A nanobody against bacteriophage lambda head decoration protein D

A valine near the start of a helix marked this site on bacteriophage lambda head decoration protein D, from Bacteroidota, with several loops lying alongside. All structures and binding effects described here were computed, and none was measured.

Target sequence: MGLTGVKRTGTQGFQKVVFENVVDTLPGGLILDVKKADYPNGYVPEGTLVGRDPATGIGKVLTAVDGAIKPIGLTHRASEVSDGGNTFANGVVISGTARIKALPSVLQTIAADLAKALPRITLV

Starting nanobody: QLQLVESGGGLVQAGGSLRLSCTASGSTEIMGWFRQGPGKEREFVAVIFWNGSSTYYVDSVKGRFTISRDNAKNTLYLQMNSLKSEDTAVYYCAANKGPEPEFQYWGKGTRVTVSS

The predicted pose of the binder on its target:
């Protein structure tokens, strides 16, 4: 059980979540190389594109699919950015269904290439 | 903070052309154009990455609109050709300075009206 998707019992609409369905995630999650100064809200958002730096094994946030680091998936949950420690993405979705309009806004603009780079993720 | 100022909007006949400009007060990683038509949600139109070679367009404008940027002038352009009435909208300049994958900065918009 988690607090993800906390719902009001009234009839207020729910905020859209990124994933309609999660089939598979990267085993063991991913340590992210991010700095708190770059995340003023304190979180790496759900649906953030990440890849693993092959030299260090450390995860990088990606805004494009054609850079030096190959995309591996989308973060399943928002990840709190740590002060001076490792930021950990507990779930990185490698297979499932994600809503394009719920992705971070830069990723929405590259949806066709994102789909090609993440062939086990269906973008709807 | 980064400021974005659009210009170039106006009234144009269907089939005509307009060129929009957006001047940024500093450097950016990604810039783009979004638009909001009457009674519609804001939609992505075109984006361009800092190197100028990676561009993306919504399908409805492909072949008609061309995005470009001049990094020395911190200026973004949108050349809009073969305009249609459905292109009528307020056009917004948006920018990302990285590393988070969001457009953090937005202009106030410039109005484009395409008359039949």
């Amino acid at each position: 059980m988690g607090l993800t998707g906390v719902k009001r019992t009234g009839t207020q609409g729910f905020q859209k979540v990124v994933f309609e369905n999660v089939v598979d995630t990267l085993p063991g999650g991913l340590i992210l190389d991010v700095k708190k100064a770059d995340y003023p809200n304190g979180y790496v958002p759900e649906g953030t594109l990440v890849g693993r730096d092959p030299a260090t094994g450390i995860g990088k946030v990606l805004t494009a699919v054609d850079g030096a680091i190959k995309p591996i998936g989308l973060t399943h949950r928002a990840s709190e950015v740590s002060d001076g420690g490792n930021t950990f993405a507990n779930g990185v979705v490698i297979s499932g269904t994600a809503r394009i309009k719920a992705l971070p806004s830069v990723l929405q603009t590259i949806a066709a290439d994102l789909a090609k780079a993440l062939p086990r993720i269906t973008l709807v | 903070q980064l400021q974005l100022v659009e210009s170039g909007g106006g009234l144009v006949q269907a089939g005509g052309s307009l060129r929009l400009s957006c001047t940024a007060s500093g450097s950016t990683e990604i810039m783009g154009w979004f638009r909001q038509g009457p009674g519609k949600e804001r939609e992505f139109v075109a984006v361009i990455f800092w190197n100028g070679s990676s561009t993306y367009y919504v399908d409805s404008v492909k072949g008609r609109f061309t995005i470009s940027r001049d990094n020395a002038k911190n200026t973004l352009y949108l050349q809009m050709n073969s305009l249609k009435s459905e292109d009528t909208a307020v056009y917004y300049c948006a920018a990302n300075k990285g590393p988070e994958p969001e457009f953090q900065y937005w202009g106030k918009g410039t109005r484009v009206t395409v008359s039949s």

Numbering is sequential along each chain and follows no antibody scheme. The valine, target V106, initially met binder I30, N96, P101 and F103. Each variant was built on the current lead, the best design up to that point, and compared with it. Edited residues always belong to the binder, and the residues they touch to the target.

(1) The edit F49→Y added a hydroxyl to a ring that rested on target A64 and I110. Our calculations indicated that it strongly favored complex formation. The tyrosine kept both contacts and hydrogen-bonded to the backbone of target T63, probably gaining a polar anchor at no cost in packing. Binder P101 also reached target T48. This variant became the current lead.

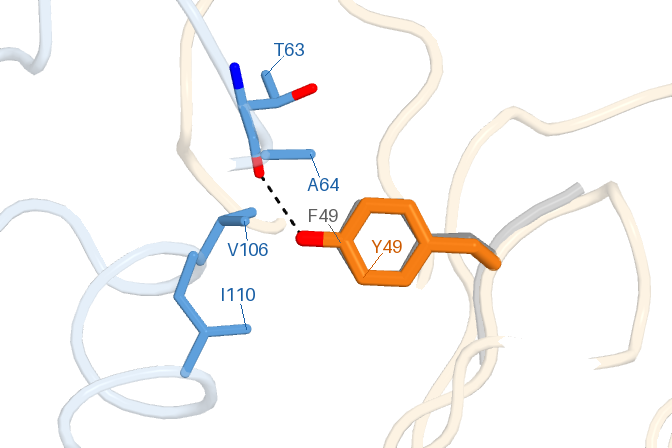
F49→Y beside target T63, A64, V106 and I110, with the old side chain gray, the new one orange and target residues blue. In every panel, a dashed line is a polar contact in that particular model; the text goes by what most predictions agree on, which may be fewer bonds.

(2) The edits N96→L, K97→L, P99→G and E100→Q came together. N96 had touched target V106, P99 had met D38 and Y39, and E100 had met Y39, while K97 had no steady partner. Once they were made, the predicted interaction was undermined, and they were dropped. L96 only grazed target T63 and V106, although the G99 backbone bonded to target Y39 and binder E29 to target T63. No single edit could be blamed.

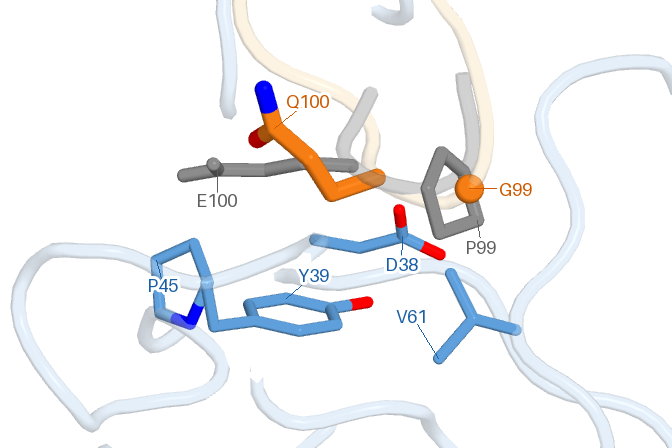
E100→Q and P99→G near target D38, Y39, P45 and V61.

(3) This variant combined Y56→R, P101→H, E102→V and F103→T. Y56 had engaged target I110 and D113, while residues 101 to 103 had touched T48, P104 and T109 and hydrogen-bonded to S105 and V106. According to the model, the edits likely diminished binding greatly. The variant could not be placed reliably on the target, perhaps because so much of its grip on the helix changed at once.

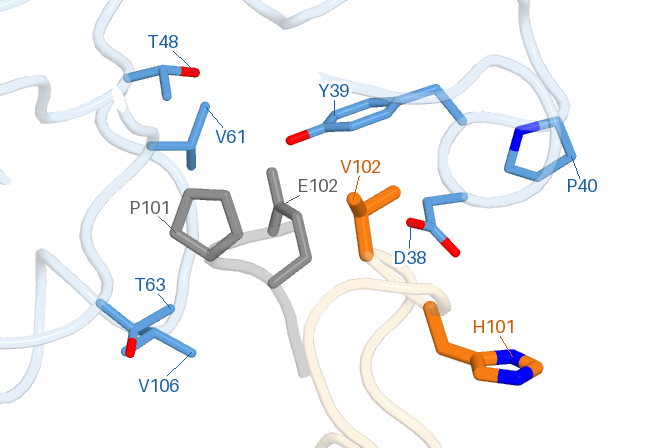
P101→H and E102→V overlaid on the earlier design's pose, near target Y39, T48, T63 and V106.

(4) P101→I replaced a proline that lay against target T48 and P104 and shared backbone hydrogen bonds with S105 and V106. Against the current lead, it was predicted to lose heavily on binding. Isoleucine added contacts with target T63 and L107 but gave up the bond to S105. With these neighbors, the binder loop may have depended on proline's constrained backbone.

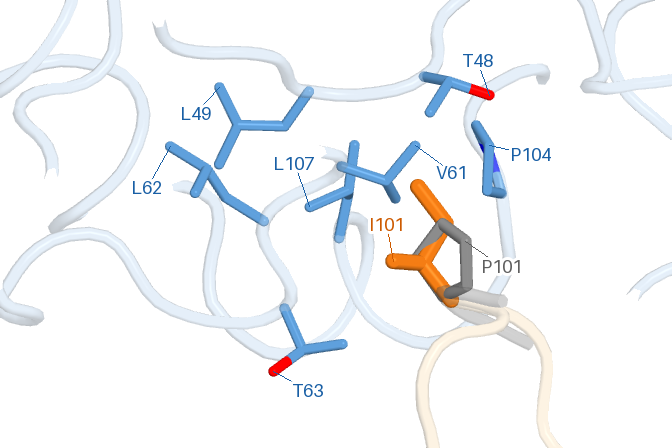
P101→I among target T48, V61, T63, P104 and L107.

(5) S54→K lengthened a residue that only brushed target D66. Our calculations indicated that the edit was roughly neutral toward complex formation, and it was not kept. The lysine lay against D66 and formed a salt bridge, which may have repaid little more than the cost of drawing both charges from water.

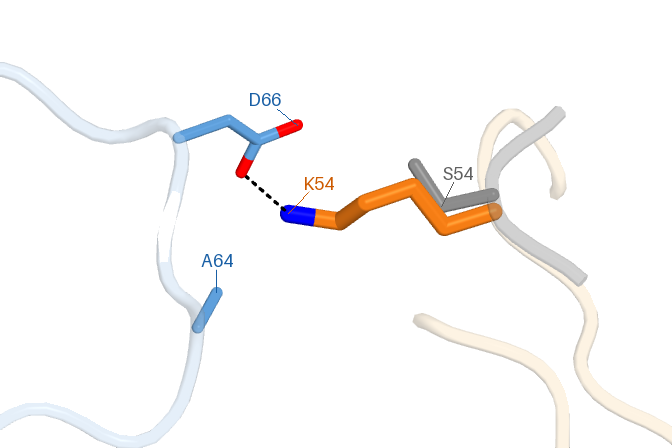
S54→K beside target A64 and D66.

(6) F103→H altered a residue that covered target S105, V106 and T109 and bonded to S105 through its backbone. With the edit made, the computed interaction was severely undermined. No dependable binding geometry emerged, suggesting that a smaller, more polar ring could not stand in for phenylalanine on this helix face.

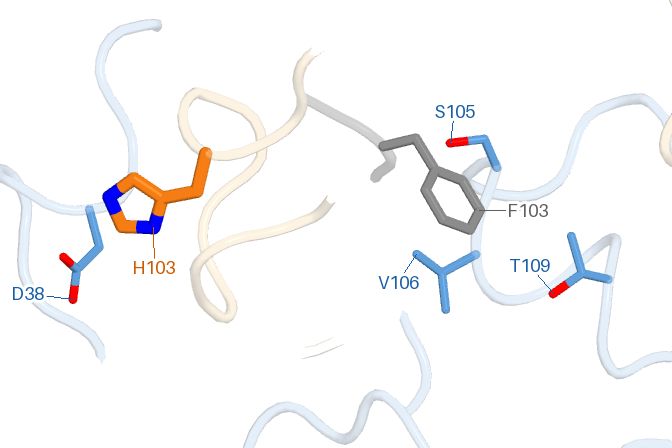
F103→H overlaid on the earlier design's pose, near target S105, V106 and T109.

(7) The edits V47→Y, Y56→I, N96→W and E100→Y changed the respective partners of target T109, the I110 and D113 pair, V106, and Y39. In the model, they likely diminished binding by a wide margin. The new rings all found contacts, but I56 lost the hold on I110 and D113, the nanobody shifted, and binder Y49 parted from target T63 and A64. The added bulk may have displaced established contacts.

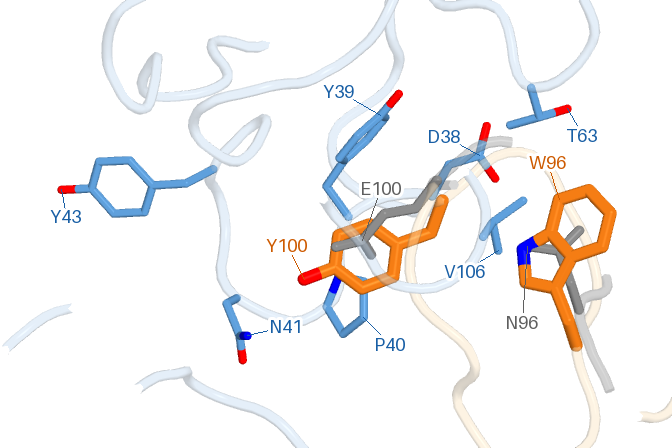
E100→Y and N96→W near target Y39, P40, T63 and V106.

(8) This variant joined W50→S, S54→K, P99→G and E100→Q. W50 had lacked a steady partner, S54 had brushed target D66, P99 had met D38 and Y39, and E100 had met Y39. Against the current lead, the set was predicted to win on binding, and all four edits were carried forward. K54 paired with target D66, and Q100 bonded to the backbone of target D38. Binder P101 gained target Y39 and P45 while releasing its backbone bond to S105. Glycine may have let the loop resettle, but the credit could not be assigned to one edit.

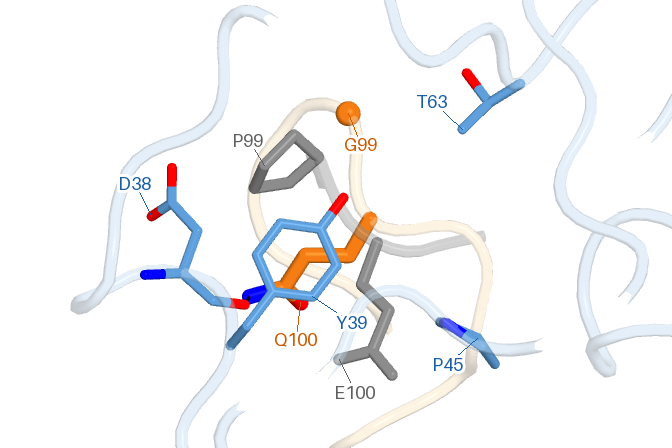
E100→Q and P99→G beside target D38, Y39, P45 and T63.

(9) The next edits were E29→D, Y49→F, N96→L and P101→I. E29 and Y49 had hydrogen-bonded to target T63, N96 had grazed T63 and V106, and P101 had met Y39, P45, T48, P104 and V106. Our calculations indicated that the combination disfavored complex formation. I101 reached target V61, T63 and L107, but both hydrogen bonds to T63 vanished, a plausible part of the loss.

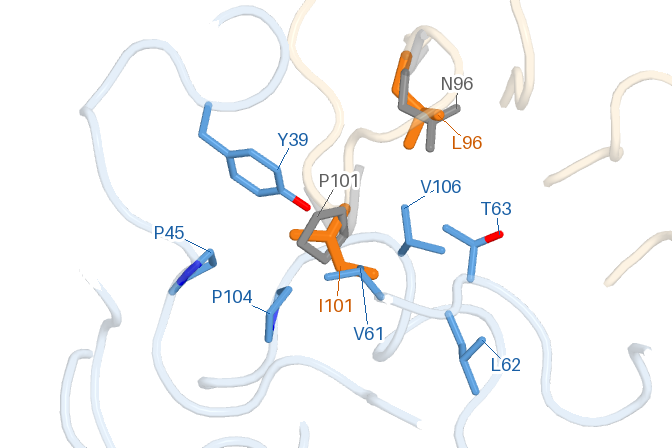
P101→I and N96→L among target P45, V61, T63, P104 and V106.

(10) V47→N placed an amide where valine had leaned on target T109. After the edit, the predicted interaction stayed about as in the current lead, which kept its valine. Asparagine hydrogen-bonded to T109, apparently an even trade on a threonine that offers both a methyl and a hydroxyl.

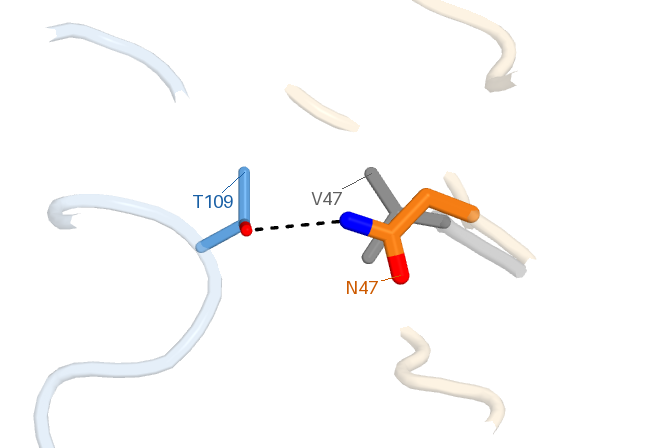
V47→N beside target T109.

(11) F103→N removed the ring that lay across target S105, V106 and T109. By the model's account, this likely diminished binding sharply. As with histidine, no trustworthy placement was found, which pointed to a need for a broad nonpolar surface here.

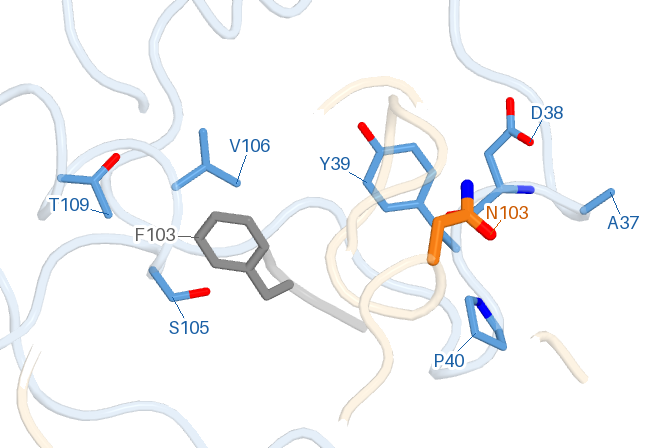
F103→N overlaid on the earlier design's pose, near target D38, S105, V106 and T109.

(12) P101→I was tried alone again, now beside binder G99 and Q100, where proline touched target Y39, P45, T48 and P104 and bonded to V106. Against the current lead, it was predicted to come out ahead on binding, and it was adopted. Isoleucine kept the V106 bond, extended to target V61, T63 and L107, and bonded through its backbone to Y39. Binder Q104 also met target P40. The contrast with variant 4 suggested that the remodelled loop, having no S105 bond left to lose at this position, could profit from the larger side chain.

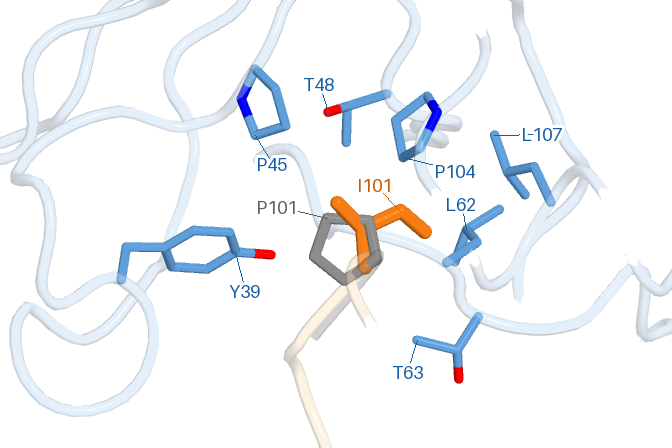
P101→I among target Y39, P45, T48, T63, P104 and L107.

(13) G99→R added a long, charged side chain to a residue whose backbone bonded to target Y39. Our calculations indicated that it was essentially neutral toward complex formation, so glycine stayed. Arginine kept that bond and gained no steady contact, even with target D38, suggesting that the main chain did the work.

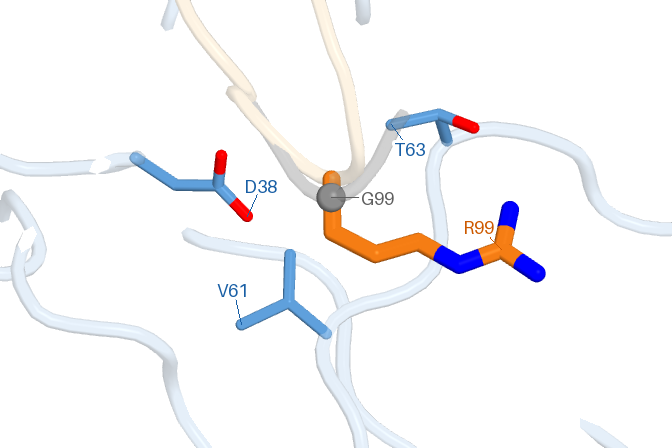
G99→R near target D38, V61 and T63.

(14) G99→I put a branched side chain on the same partner of target Y39. Once it was made, the modelled interaction was roughly preserved, and the current lead was retained. Isoleucine kept the backbone bond and settled against target D38 and Y39, but binder E29 lost its bond to T63 and binder Q104 left P40. The gains and losses may have cancelled.

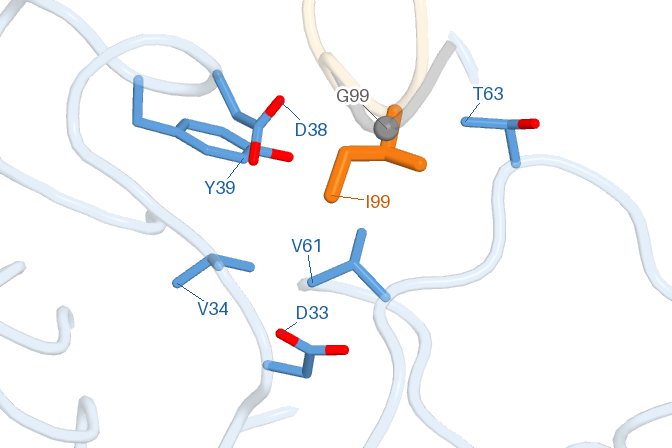
G99→I near target D38, Y39, V61 and T63.

(15) N96→L, now alone, replaced an amide that only skimmed target T63 and V106. Against the current lead, it was predicted to fall far behind on binding. Leucine rested on V106, but binder Y49 lost target A64, and binder I101 lost target T48 and its bond to Y39. Asparagine probably helped position these residues despite touching so little itself.

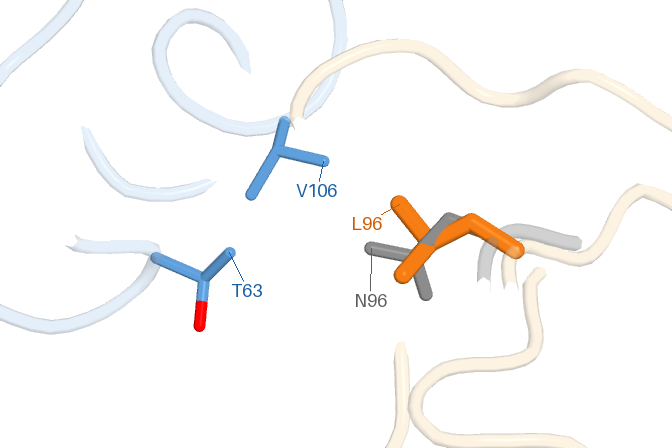
N96→L beside target T63 and V106.

(16) I101→H put a polar ring where isoleucine had nestled among target P45, T48, V61, T63, P104 and L107. The model suggested that it likely diminished binding, and it was set aside. Histidine bonded to the backbone of target L49 and restored the S105 bond, but lost P45 and the Y39 bond. The new bonds may not have paid for burying a polar group in a largely nonpolar pocket.

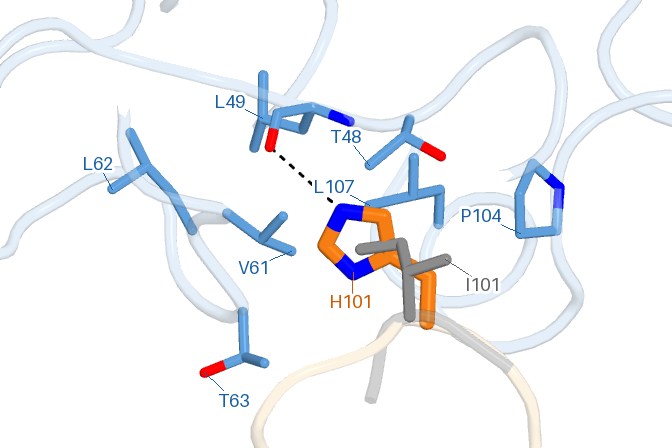
I101→H among target T48, L49, V61, T63, P104 and L107.

The best design overall was variant 12, carrying F49→Y, W50→S, S54→K, P99→G, E100→Q and P101→I. It was predicted to bind far better than the starting nanobody, with a confidently modelled interface.

Final sequence: QLQLVESGGGLVQAGGSLRLSCTASGSTEIMGWFRQGPGKEREFVAVIYSNGSKTYYVDSVKGRFTISRDNAKNTLYLQMNSLKSEDTAVYYCAANKGGQIEFQYWGKGTRVTVSS

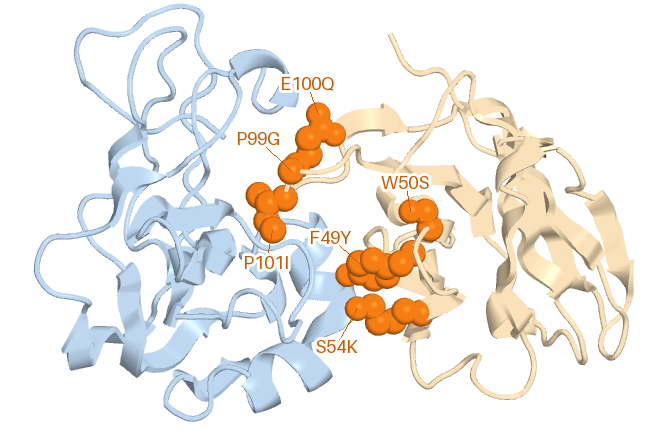
The final complex, with the target pale blue, the binder pale orange and side chains that differ from the start as orange spheres.

The predictions favored a binder that held both the target helix and its neighboring loops. They called for phenylalanine at binder position 103, across target S105, V106 and T109, and tyrosine at 49, resting on target A64 and I110 while bonding to the T63 backbone. At 101 they favored isoleucine in the pocket around target P45, V61 and L107, but only after the set of edits that included G99 and Q100. Binder Y56 and E102 supplied hydrogen bonds to target D113 and S105, respectively, and binder E29 to T63, although none was edited alone.

Binder positions 47, 54 and 99 tolerated the single edits tried, without clear gain. The predictions argued against smaller polar residues at 103, histidine at 101 and leucine in place of asparagine at 96. An added contact offered no assurance of better predicted binding, especially when it unsettled those already in place.